The target is a VapC family toxin of a type II toxin-antitoxin system from a Gemmatimonadales bacterium.

Target sequence: MLPGGAGGRTPSASAREHGSRGTSDESGAARDSHAPPEASEAHRTRYAGTGRSGTLSGRPRRVSAAYVDTSAIVSITFVEAGADEIVRRLRGCRDLMSSNLLEAELRSVCAREGKPFPGDLVSGFSWVQPNRPLSAEMRTALRAGYLRGADLWHVACALYVARRPSDVSFITLDERQAEVAAALNFRIA

Starting nanobody (VHH), numbered sequentially along the chain: QVQLVESGGGSVQAGGSLRLSCAASGSTLSDYDMAWFRQAPGKGREGVAVIGPGVISKDAVKGRFTISQDNAKNTLYLQMNSLKPEDTAMYYCAADDYDGSPLFSWDSSDWDYWGQGTQVTVSS

Modelled complex:
């Protein structure tokens, strides 16, 4: 996994790395995709060529997936302004993901402020693990607007995993990052 | 349409490694999102890792398991390192047709095609 080694900056420009205290629900996936219940898992492989794709009138399976920027988790950890709204958004998303840079940024901020790492807060996350350089994603993100390296890495990871950005929420407290993500058609609200 | 056959399971001591394979036939792996799931005795199936447009893994296997695929061999892999007794489970390969669906789901009911499974047993 490529660490986001862009100069050791704190996460997102608007995040305060201290003073936040968050009680966050780890957002165990609230499973209710309305996936068609007619699909019995036990028999799908035995009937190769039968899929449930399209059986629900094209209803998206992952409208509640989110890529979470470090600033969002920092706001909860340190109880910053905006944290309550972030908690609500995380609880409304079934699948939460980030990259290992979030861990590095959060551990760094917690160490500086003398606060233990809030492992339970991210224990339900899925982790994006690039198996190639994300240079193309970085160029795409920078065409939509300037981002400093750590913020750029997070947006590039979101682009890397999103077949269509409109199927993925991008959750951040950084206004510049949110503007770039919106321009790339991620869901921001 | 796609048939999936897992192999590579077995018994290993804690700290050891195994590599699981999932051979696909009837269709090309690159036409699907691919995943590994696992099921411990008495538990439901849980996701392990996914290759869709990108690679994503669950927190529990972060840094220890690596999903990959070889399109020339039409085979999906799970490299499992630093194995723990809690990794003991039946491991399943799964495929999903990505006809406009989101990038992945950890809900096993959202996956269309499954292999028969391969048992991994990790002794302390």
């Amino acid at each position: 996994m490529l660490p986001g080694g862009a100069g050791g900056r704190t996460p997102s420009a608007s995040a305060r790395e201290h003073g936040s205290r968050g009680t966050s629900d780890e957002s165990g996936a609230a499973r209710d995709s309305h996936a068609p219940p007619e699909a019995s898992e036990a028999h799908r492989t035995r009937y190769a060529g039968t899929g449930r794709s399209g059986t629900l009138s094209g209803r998206p399976r992952r409208v509640s997936a989110a890529y979470v920027d470090t600033s969002a988790i920092v706001s909860i950890t340190f109880v910053e302004a905006g944290a309550d709204e972030i908690v609500r958004r995380l609880r409304g998303c079934r699948d939460l993901m980030s990259s290992n840079l979030l861990e590095a940024e959060l551990r760094s901020v917690c160490a500086r402020e003398g606060k233990p790492f809030p492992g339970d807060l991210v224990s339900g996350f899925s982790w994006v693990q690039p198996n190639r350089p994300l240079s193309a994603e970085m160029r795409t993100a920078l065409r939509a607007g300037y981002l400093r390296g750590a913020d750029l890495w997070h947006v590039a990871c979101a682009l890397y995993v999103a077949r269509r950005p409109s199927d993925v929420s991008f959750i951040t407290l950084d206004e510049r990052q949110a503007e770039v993500a919106a321009a790339l058609n991620f869901r921001i609200a | 349409q796609v048939q999936l056959v897992e192999s590579g399971g077995g018994s290993v001591q804690a700290g050891g490694s195994l590599r699981l394979s999932c051979a696909a036939s009837g269709s090309t792996l690159s036409d699907y999102d691919m995943a590994w799931f696992r099921q411990a005795p008495g538990k439901g199936r849980e996701g392990v890792a996914v290759i869709g447009p990108g690679v994503i893994s669950k927190d529990a296997v972060k840094g220890r398991f690596t999903i990959s695929q070889d399109n020339a061999k039409n085979t999906l892999y799970l490299q499992m390192n630093s194995l723990k007794p809690e990794d003991t489970a039946m491991y399943y390969c799964a495929a999903d047709d990505y006809d406009g669906s989101p990038l992945f789901s950890w809900d096993s009911s959202d996956w269309d095609y499954w292999g028969q499974g391969t048992q991994v047993t990790v002794s302390s």

All structures and binding outcomes here are computed predictions, not measurements.

## Design 1: position 33

Binder Asp33, in CDR1, forms a salt bridge with target Arg163. Is the p.Asp33Phe variant predicted to bind better than the starting design?

Result: No, it is predicted to be far worse. The binder can no longer be placed reliably on the target. Phenylalanine has no charge to pair with arginine, which suggests that the salt bridge is an important anchor.

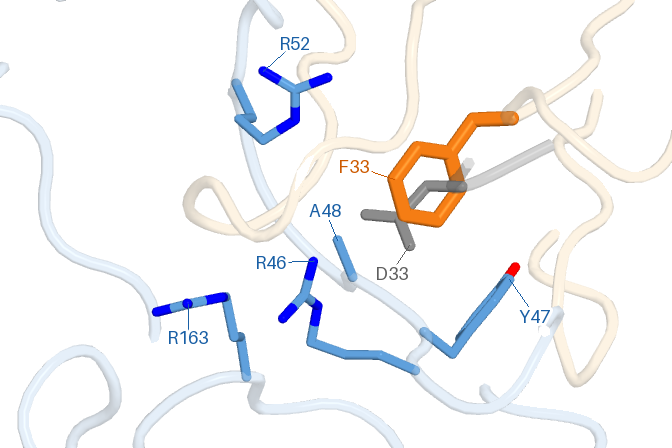
Close-up of p.Asp33Phe, with the old side chain gray, the new one orange and target residues, including Arg46 and Arg163, blue. The close-ups each come from a single predicted structure, whose polar contacts are dashed; the text follows the consensus of the predictions, so the two can differ.

## Design 2: position 55

Binder Val55, in CDR2, rests against target Gln129 and Asn131, and its backbone hydrogen-bonds to Gln129 and Tyr160. Does p.Val55His do anything to predicted binding?

Result: Yes, it greatly weakens predicted binding. His55 keeps the backbone bonds and adds a hydrogen bond to target Asn131, but the binder shifts and its Phe104 leaves target Asp95 and Met97. The larger, polar ring probably fits this site poorly.

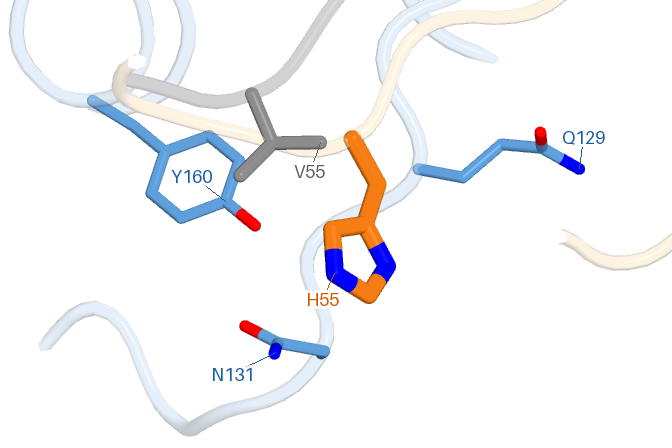
The p.Val55His replacement beside target Gln129, Asn131 and Tyr160.

## Design 3: positions 96 and 108

In the binder's CDR3, Asp96 forms a salt bridge with target Arg61, while Ser108 has no lasting target contact. Would p.Asp96Glu + p.Ser108His outcompete the best design so far, still the starting one?

Result: Plausibly not; the predictions look evenly matched. The binder moves, and neither new residue holds on to the target. The bridge to Arg61 therefore appears dispensable.

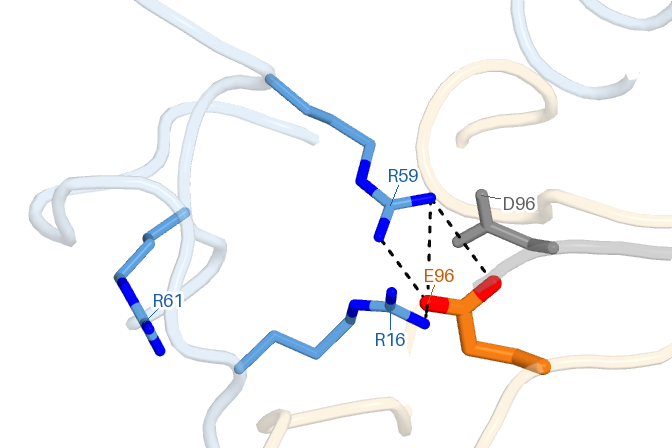
The p.Asp96Glu replacement with target Arg16, Arg59 and Arg61.

## Design 4: position 56

Binder Ile56, in CDR2, lies against target Ser126 and Val161. What does p.Ile56His do to affinity for the target?

Result: It lowers predicted affinity sharply, and no dependable binding arrangement emerges. A flat, polar ring is probably a poor substitute for a branched hydrocarbon beside the target's valine.

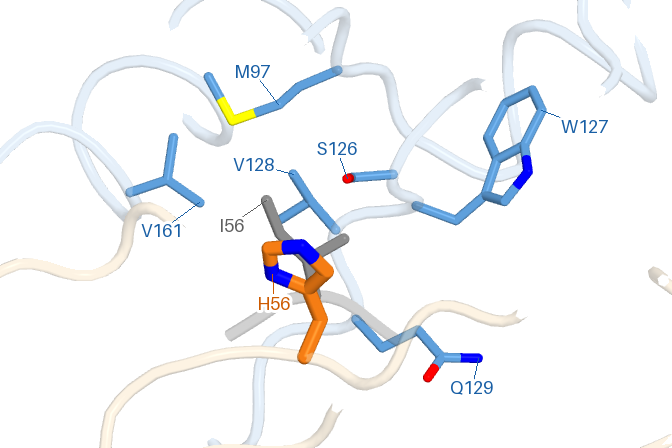
The p.Ile56His replacement among target residues including Met97, Ser126 and Val161.

## Design 5: positions 52 and 56

In the binder's CDR2, Gly52 only grazes target Arg163, and Ile56 meets target Ser126 and Val161. What is the likely effect of p.Gly52Lys + p.Ile56Met?

Result: Likely a large loss in predicted binding, with the binder's placement left uncertain. Lysine may bring unwelcome bulk and positive charge near Arg163, and flexible methionine may not reproduce isoleucine's shape. Either or both could be responsible.

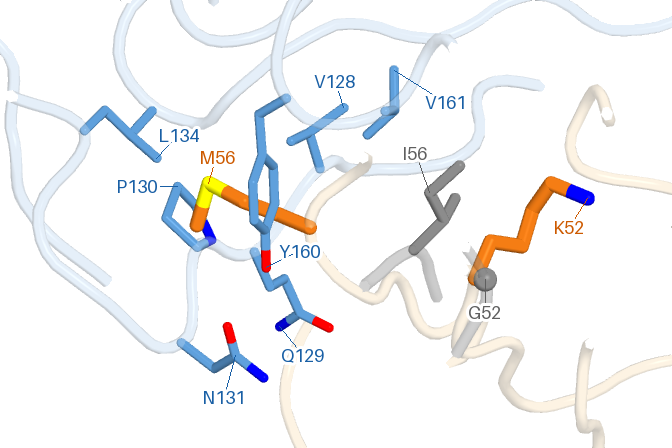
The p.Gly52Lys + p.Ile56Met variant laid onto the earlier design's pose, with target residues including Val128, Tyr160 and Val161.

## Design 6: position 108

Binder Ser108 sits in CDR3 without a stable partner on the target. Is the p.Ser108Pro variant predicted to be the better binder?

Result: Yes, it is predicted better and becomes the best design so far. The binder repositions, but Pro108 also lacks a stable partner, so direct contacts do not explain the gain. Proline restricts the backbone and may favor a useful loop shape, which the histidine tried earlier would not enforce.

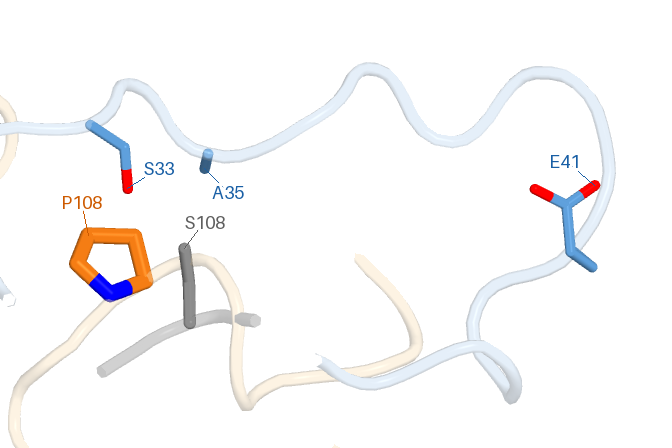
The p.Ser108Pro replacement with target Ser33, Ala35 and Glu41.

## Design 7: positions 98 and 112

In CDR3 of the binder now carrying Pro108, Tyr98 leans on target Arg163, and Asp112 makes no persistent contact. Does p.Tyr98Phe + p.Asp112Gly change binding at all?

Result: Not really, it is predicted to be neutral, and the pair is not kept. The pose changes, with neither new residue steadily touching the target. The tyrosine's contact with Arg163 seems to contribute little.

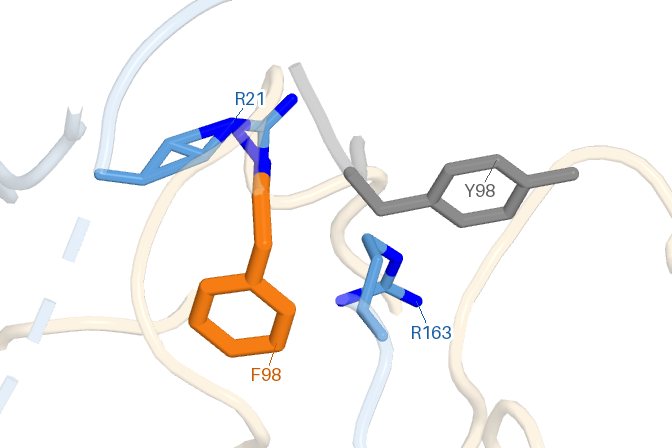
The p.Tyr98Phe replacement near target Arg21 and Arg163, with the old binder laid onto the new pose.

## Design 8: positions 107 and 113

In the binder's CDR3, Asp107 brushes target Arg94, while Tyr113 has no firm contact. Would p.Asp107Tyr + p.Tyr113His outcompete the best design so far?

Result: No, it is predicted to lose. The binder shifts, and Tyr107 settles against target His34 and Arg94. Removing a negative charge near arginine may cost more than this packing returns, although the replacement at 113 could also contribute.

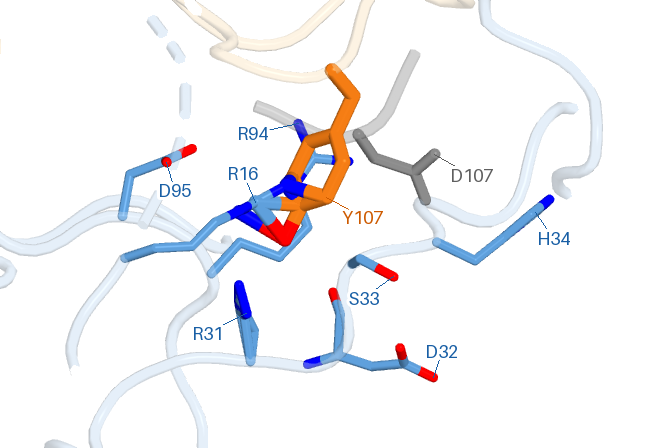
The p.Asp107Tyr replacement with target residues including His34, Arg94 and Asp95.

## Design 9: positions 100 and 103

In the binder's current CDR3, Gly100 just reaches target Arg164, and Leu103 has no consistent partner. What does p.Gly100Ser + p.Leu103Val do to affinity?

Result: It raises predicted affinity, and both replacements join Pro108 in the best design so far. In the adjusted pose, Ser100 hydrogen-bonds to target Arg52 and Val103 sits against target Asp167. Serine adds a polar group and the shorter valine may nestle more easily, but neither is tested alone.

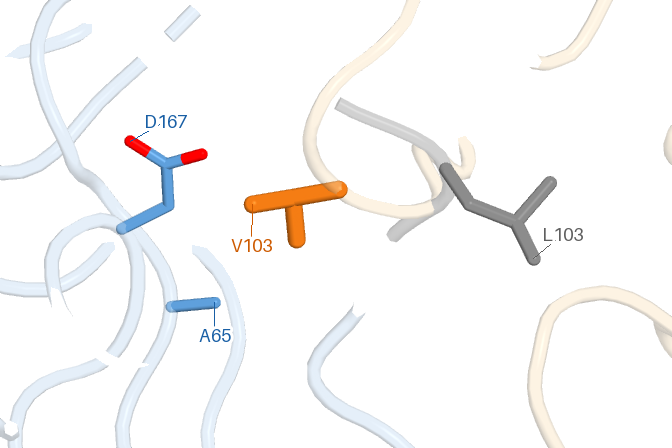
The p.Leu103Val replacement near target Ala65 and Asp167, with the old binder laid onto the new pose.

## Design 10: position 113

Binder Tyr113, at the end of CDR3, now makes glancing contact with target Arg52. What is the likely effect of p.Tyr113Phe?

Result: Likely no real change in predicted binding, so tyrosine stays. The binder moves, and Phe113 has no sustained target contact. The hydroxyl that distinguishes the two rings apparently matters little here.

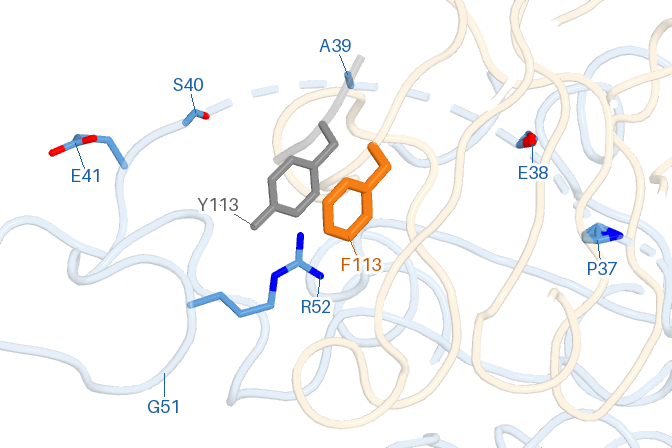
The p.Tyr113Phe replacement with target residues including Glu38, Glu41 and Arg52.

## Design 11: asparagine at 57

Binder Ser57, in CDR2, pairs backbone to backbone with Trp127 on a target strand and hydrogen-bonds to target Gln129. Is the p.Ser57Asn variant predicted to be the better binder?

Result: No, it is predicted to be far worse. The pose shifts, yet Asn57 retains both interactions, so the contacts do not account for the loss. One possibility is that asparagine is less suited to the extended backbone that strand pairing requires.

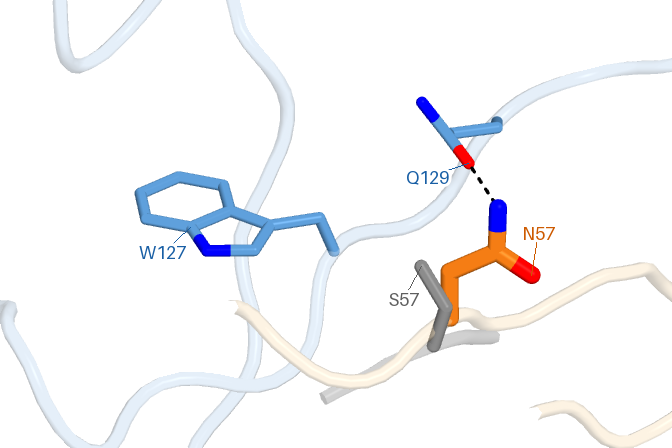
The p.Ser57Asn replacement beside target Trp127 and Gln129.

## Design 12: valine at 57

The binder still has Ser57, with its backbone bond to target Trp127 and its hydrogen bond to target Gln129. Does p.Ser57Val do anything to binding?

Result: Yes, it strengthens predicted binding and is carried into the best design so far. The binder resettles, and Val57 keeps the backbone bond while trading the hydrogen bond to Gln129 for packing against it. Valine branches close to the backbone and favors extended strands, which could explain why it helps where asparagine hurts.

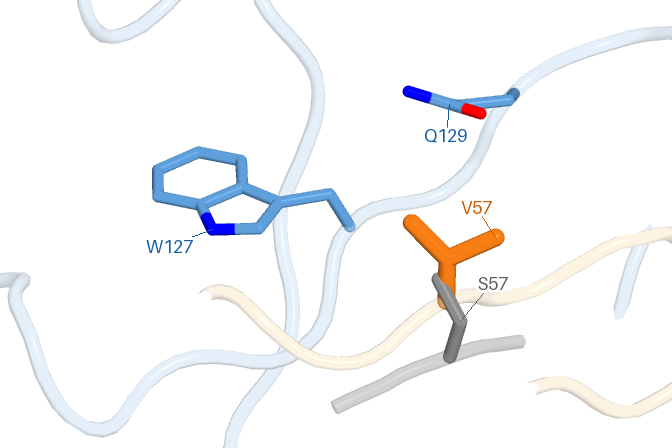
The p.Ser57Val replacement beside target Trp127 and Gln129.

## Design 13: positions 55 and 105

Binder Val55 contacts target Gln129 and Asn131, with backbone bonds to Gln129 and Tyr160. Binder Ser105, in CDR3, skims target Arg94 and Asp95. Would p.Val55Tyr + p.Ser105Thr outcompete the best design so far?

Result: No, it is predicted to lose by a wide margin. In a shifted pose, Tyr55 preserves the backbone bonds and hydrogen-bonds to Asn131, while Thr105 only brushes Asp95. The resemblance to His55 points to a bulky ring as the problem, though a contribution from Thr105 cannot be excluded.

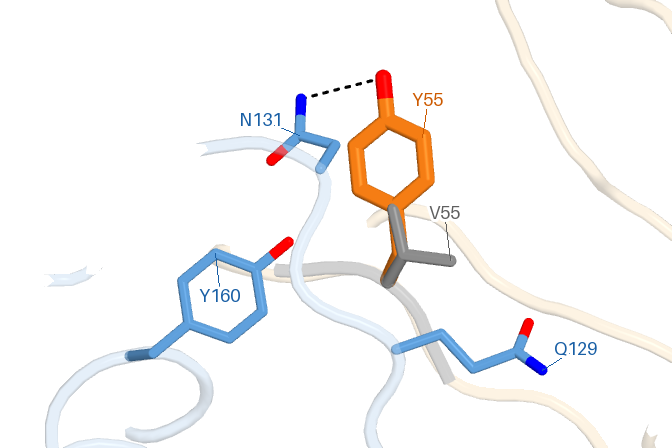
The p.Val55Tyr replacement beside target Gln129, Asn131 and Tyr160.

## Design 14: position 113 again

With Val57 in place, binder Tyr113 has no regular contact with the target. What does p.Tyr113Phe do to affinity in this setting?

Result: It leaves predicted affinity about the same and is not adopted. Phe113 finds no partner either, although the binder shifts and its Val103 moves from target Asp167 to Val161 and Ala162. That part of CDR3 may have several comparable resting places.

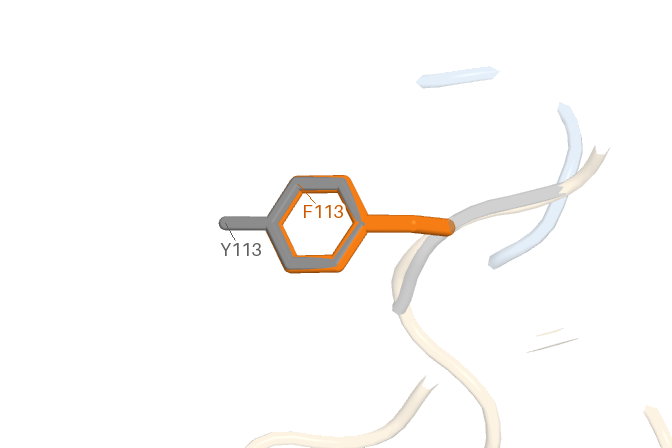
The p.Tyr113Phe replacement, with the old binder laid onto the new pose and no target residue close enough to draw.

## Design 15: position 102

Binder Pro102, in CDR3, rests on target Asp167. What is the likely effect of p.Pro102Lys?

Result: Likely no real change in predicted binding, and proline remains. The pose adjusts, and Lys102 lies against target Arg61 without forming a salt bridge to Asp167. One packing contact seems to substitute for another of similar value.

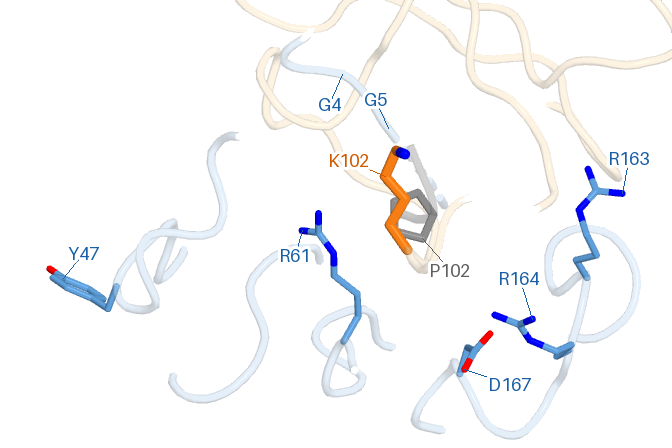
The p.Pro102Lys replacement with target residues including Arg61, Arg164 and Asp167.

## Design 16: positions 96 and 101

In the binder's CDR3, Asp96 by now has no lasting target contact, and Ser101 lightly touches target Arg163. Is p.Asp96Val + p.Ser101Ala predicted to give the better binder?

Result: No, it is predicted to be comparable, and the pair is not kept. As the binder shifts, the backbone of Ala101 hydrogen-bonds to Arg163, while Val96 stays unengaged. Neither original side chain appears essential.

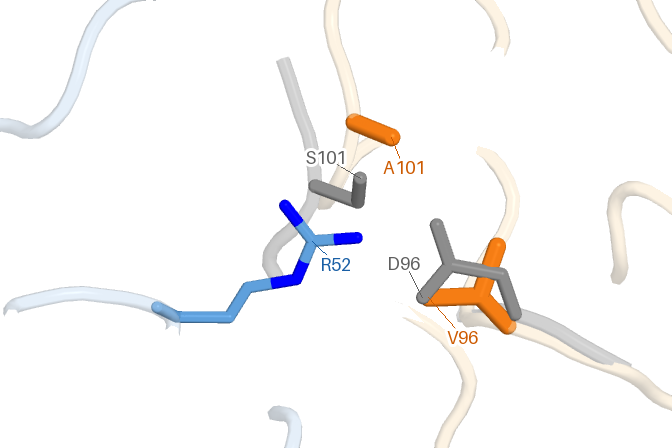
The p.Asp96Val + p.Ser101Ala replacements with target Arg52, the old binder laid onto the new pose.

## Which design is best overall?

Design 12, carrying p.Ser57Val + p.Gly100Ser + p.Leu103Val + p.Ser108Pro, is the best, and it is predicted to bind far better than the starting nanobody.

Its sequence: QVQLVESGGGSVQAGGSLRLSCAASGSTLSDYDMAWFRQAPGKGREGVAVIGPGVIVKDAVKGRFTISQDNAKNTLYLQMNSLKPEDTAMYYCAADDYDSSPVFSWDPSDWDYWGQGTQVTVSS

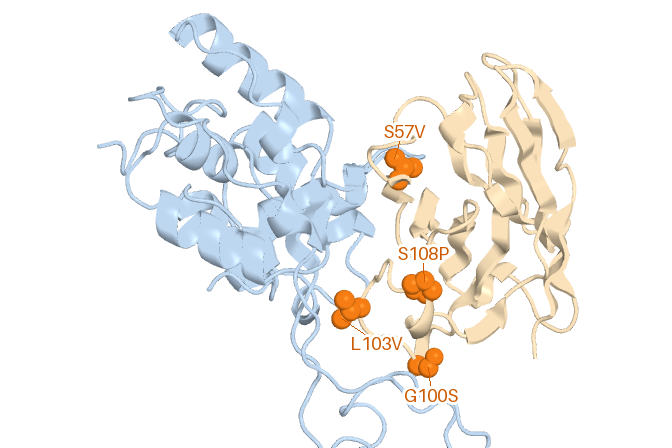
The whole final complex, with the target pale blue, the binder pale orange and the side chains that differ from the start as orange spheres.

## What does this target want from a binder?

The predictions favor a CDR2 that pairs its backbone with the target's: binder Val55, Val57 and Asp59 bond to target Gln129, Trp127 and Phe125, respectively. Compact, branched, nonpolar side chains suit positions 55 to 57. On either side, salt bridges join binder Asp33 to target Arg163 and binder Lys62 to target Glu103, though positions 59 and 62 are never varied.

In CDR3, the predictions favor Pro108, perhaps for loop shape, and Ser100 together with Val103. In the confidently modelled final interface, binder Pro102 and Val103 meet target Asp167, the untested binder residues Phe104 and Trp106 lie against target Asp95, and binder Asp107 forms a salt bridge with target Arg94. Binder positions 96, 98, 101, 102 and 112 tolerate the replacements tried, and 113 accepts phenylalanine.

The predictions argue against replacing the binder's acid at 33 with phenylalanine, placing bulky rings at 55 or 56, and using asparagine at 57. Lys52, Met56 and Tyr107 are also suspect, although each appears only in a pair. Along the target's strand, they favor side chains of suitable shape over those that merely add a hydrogen bond.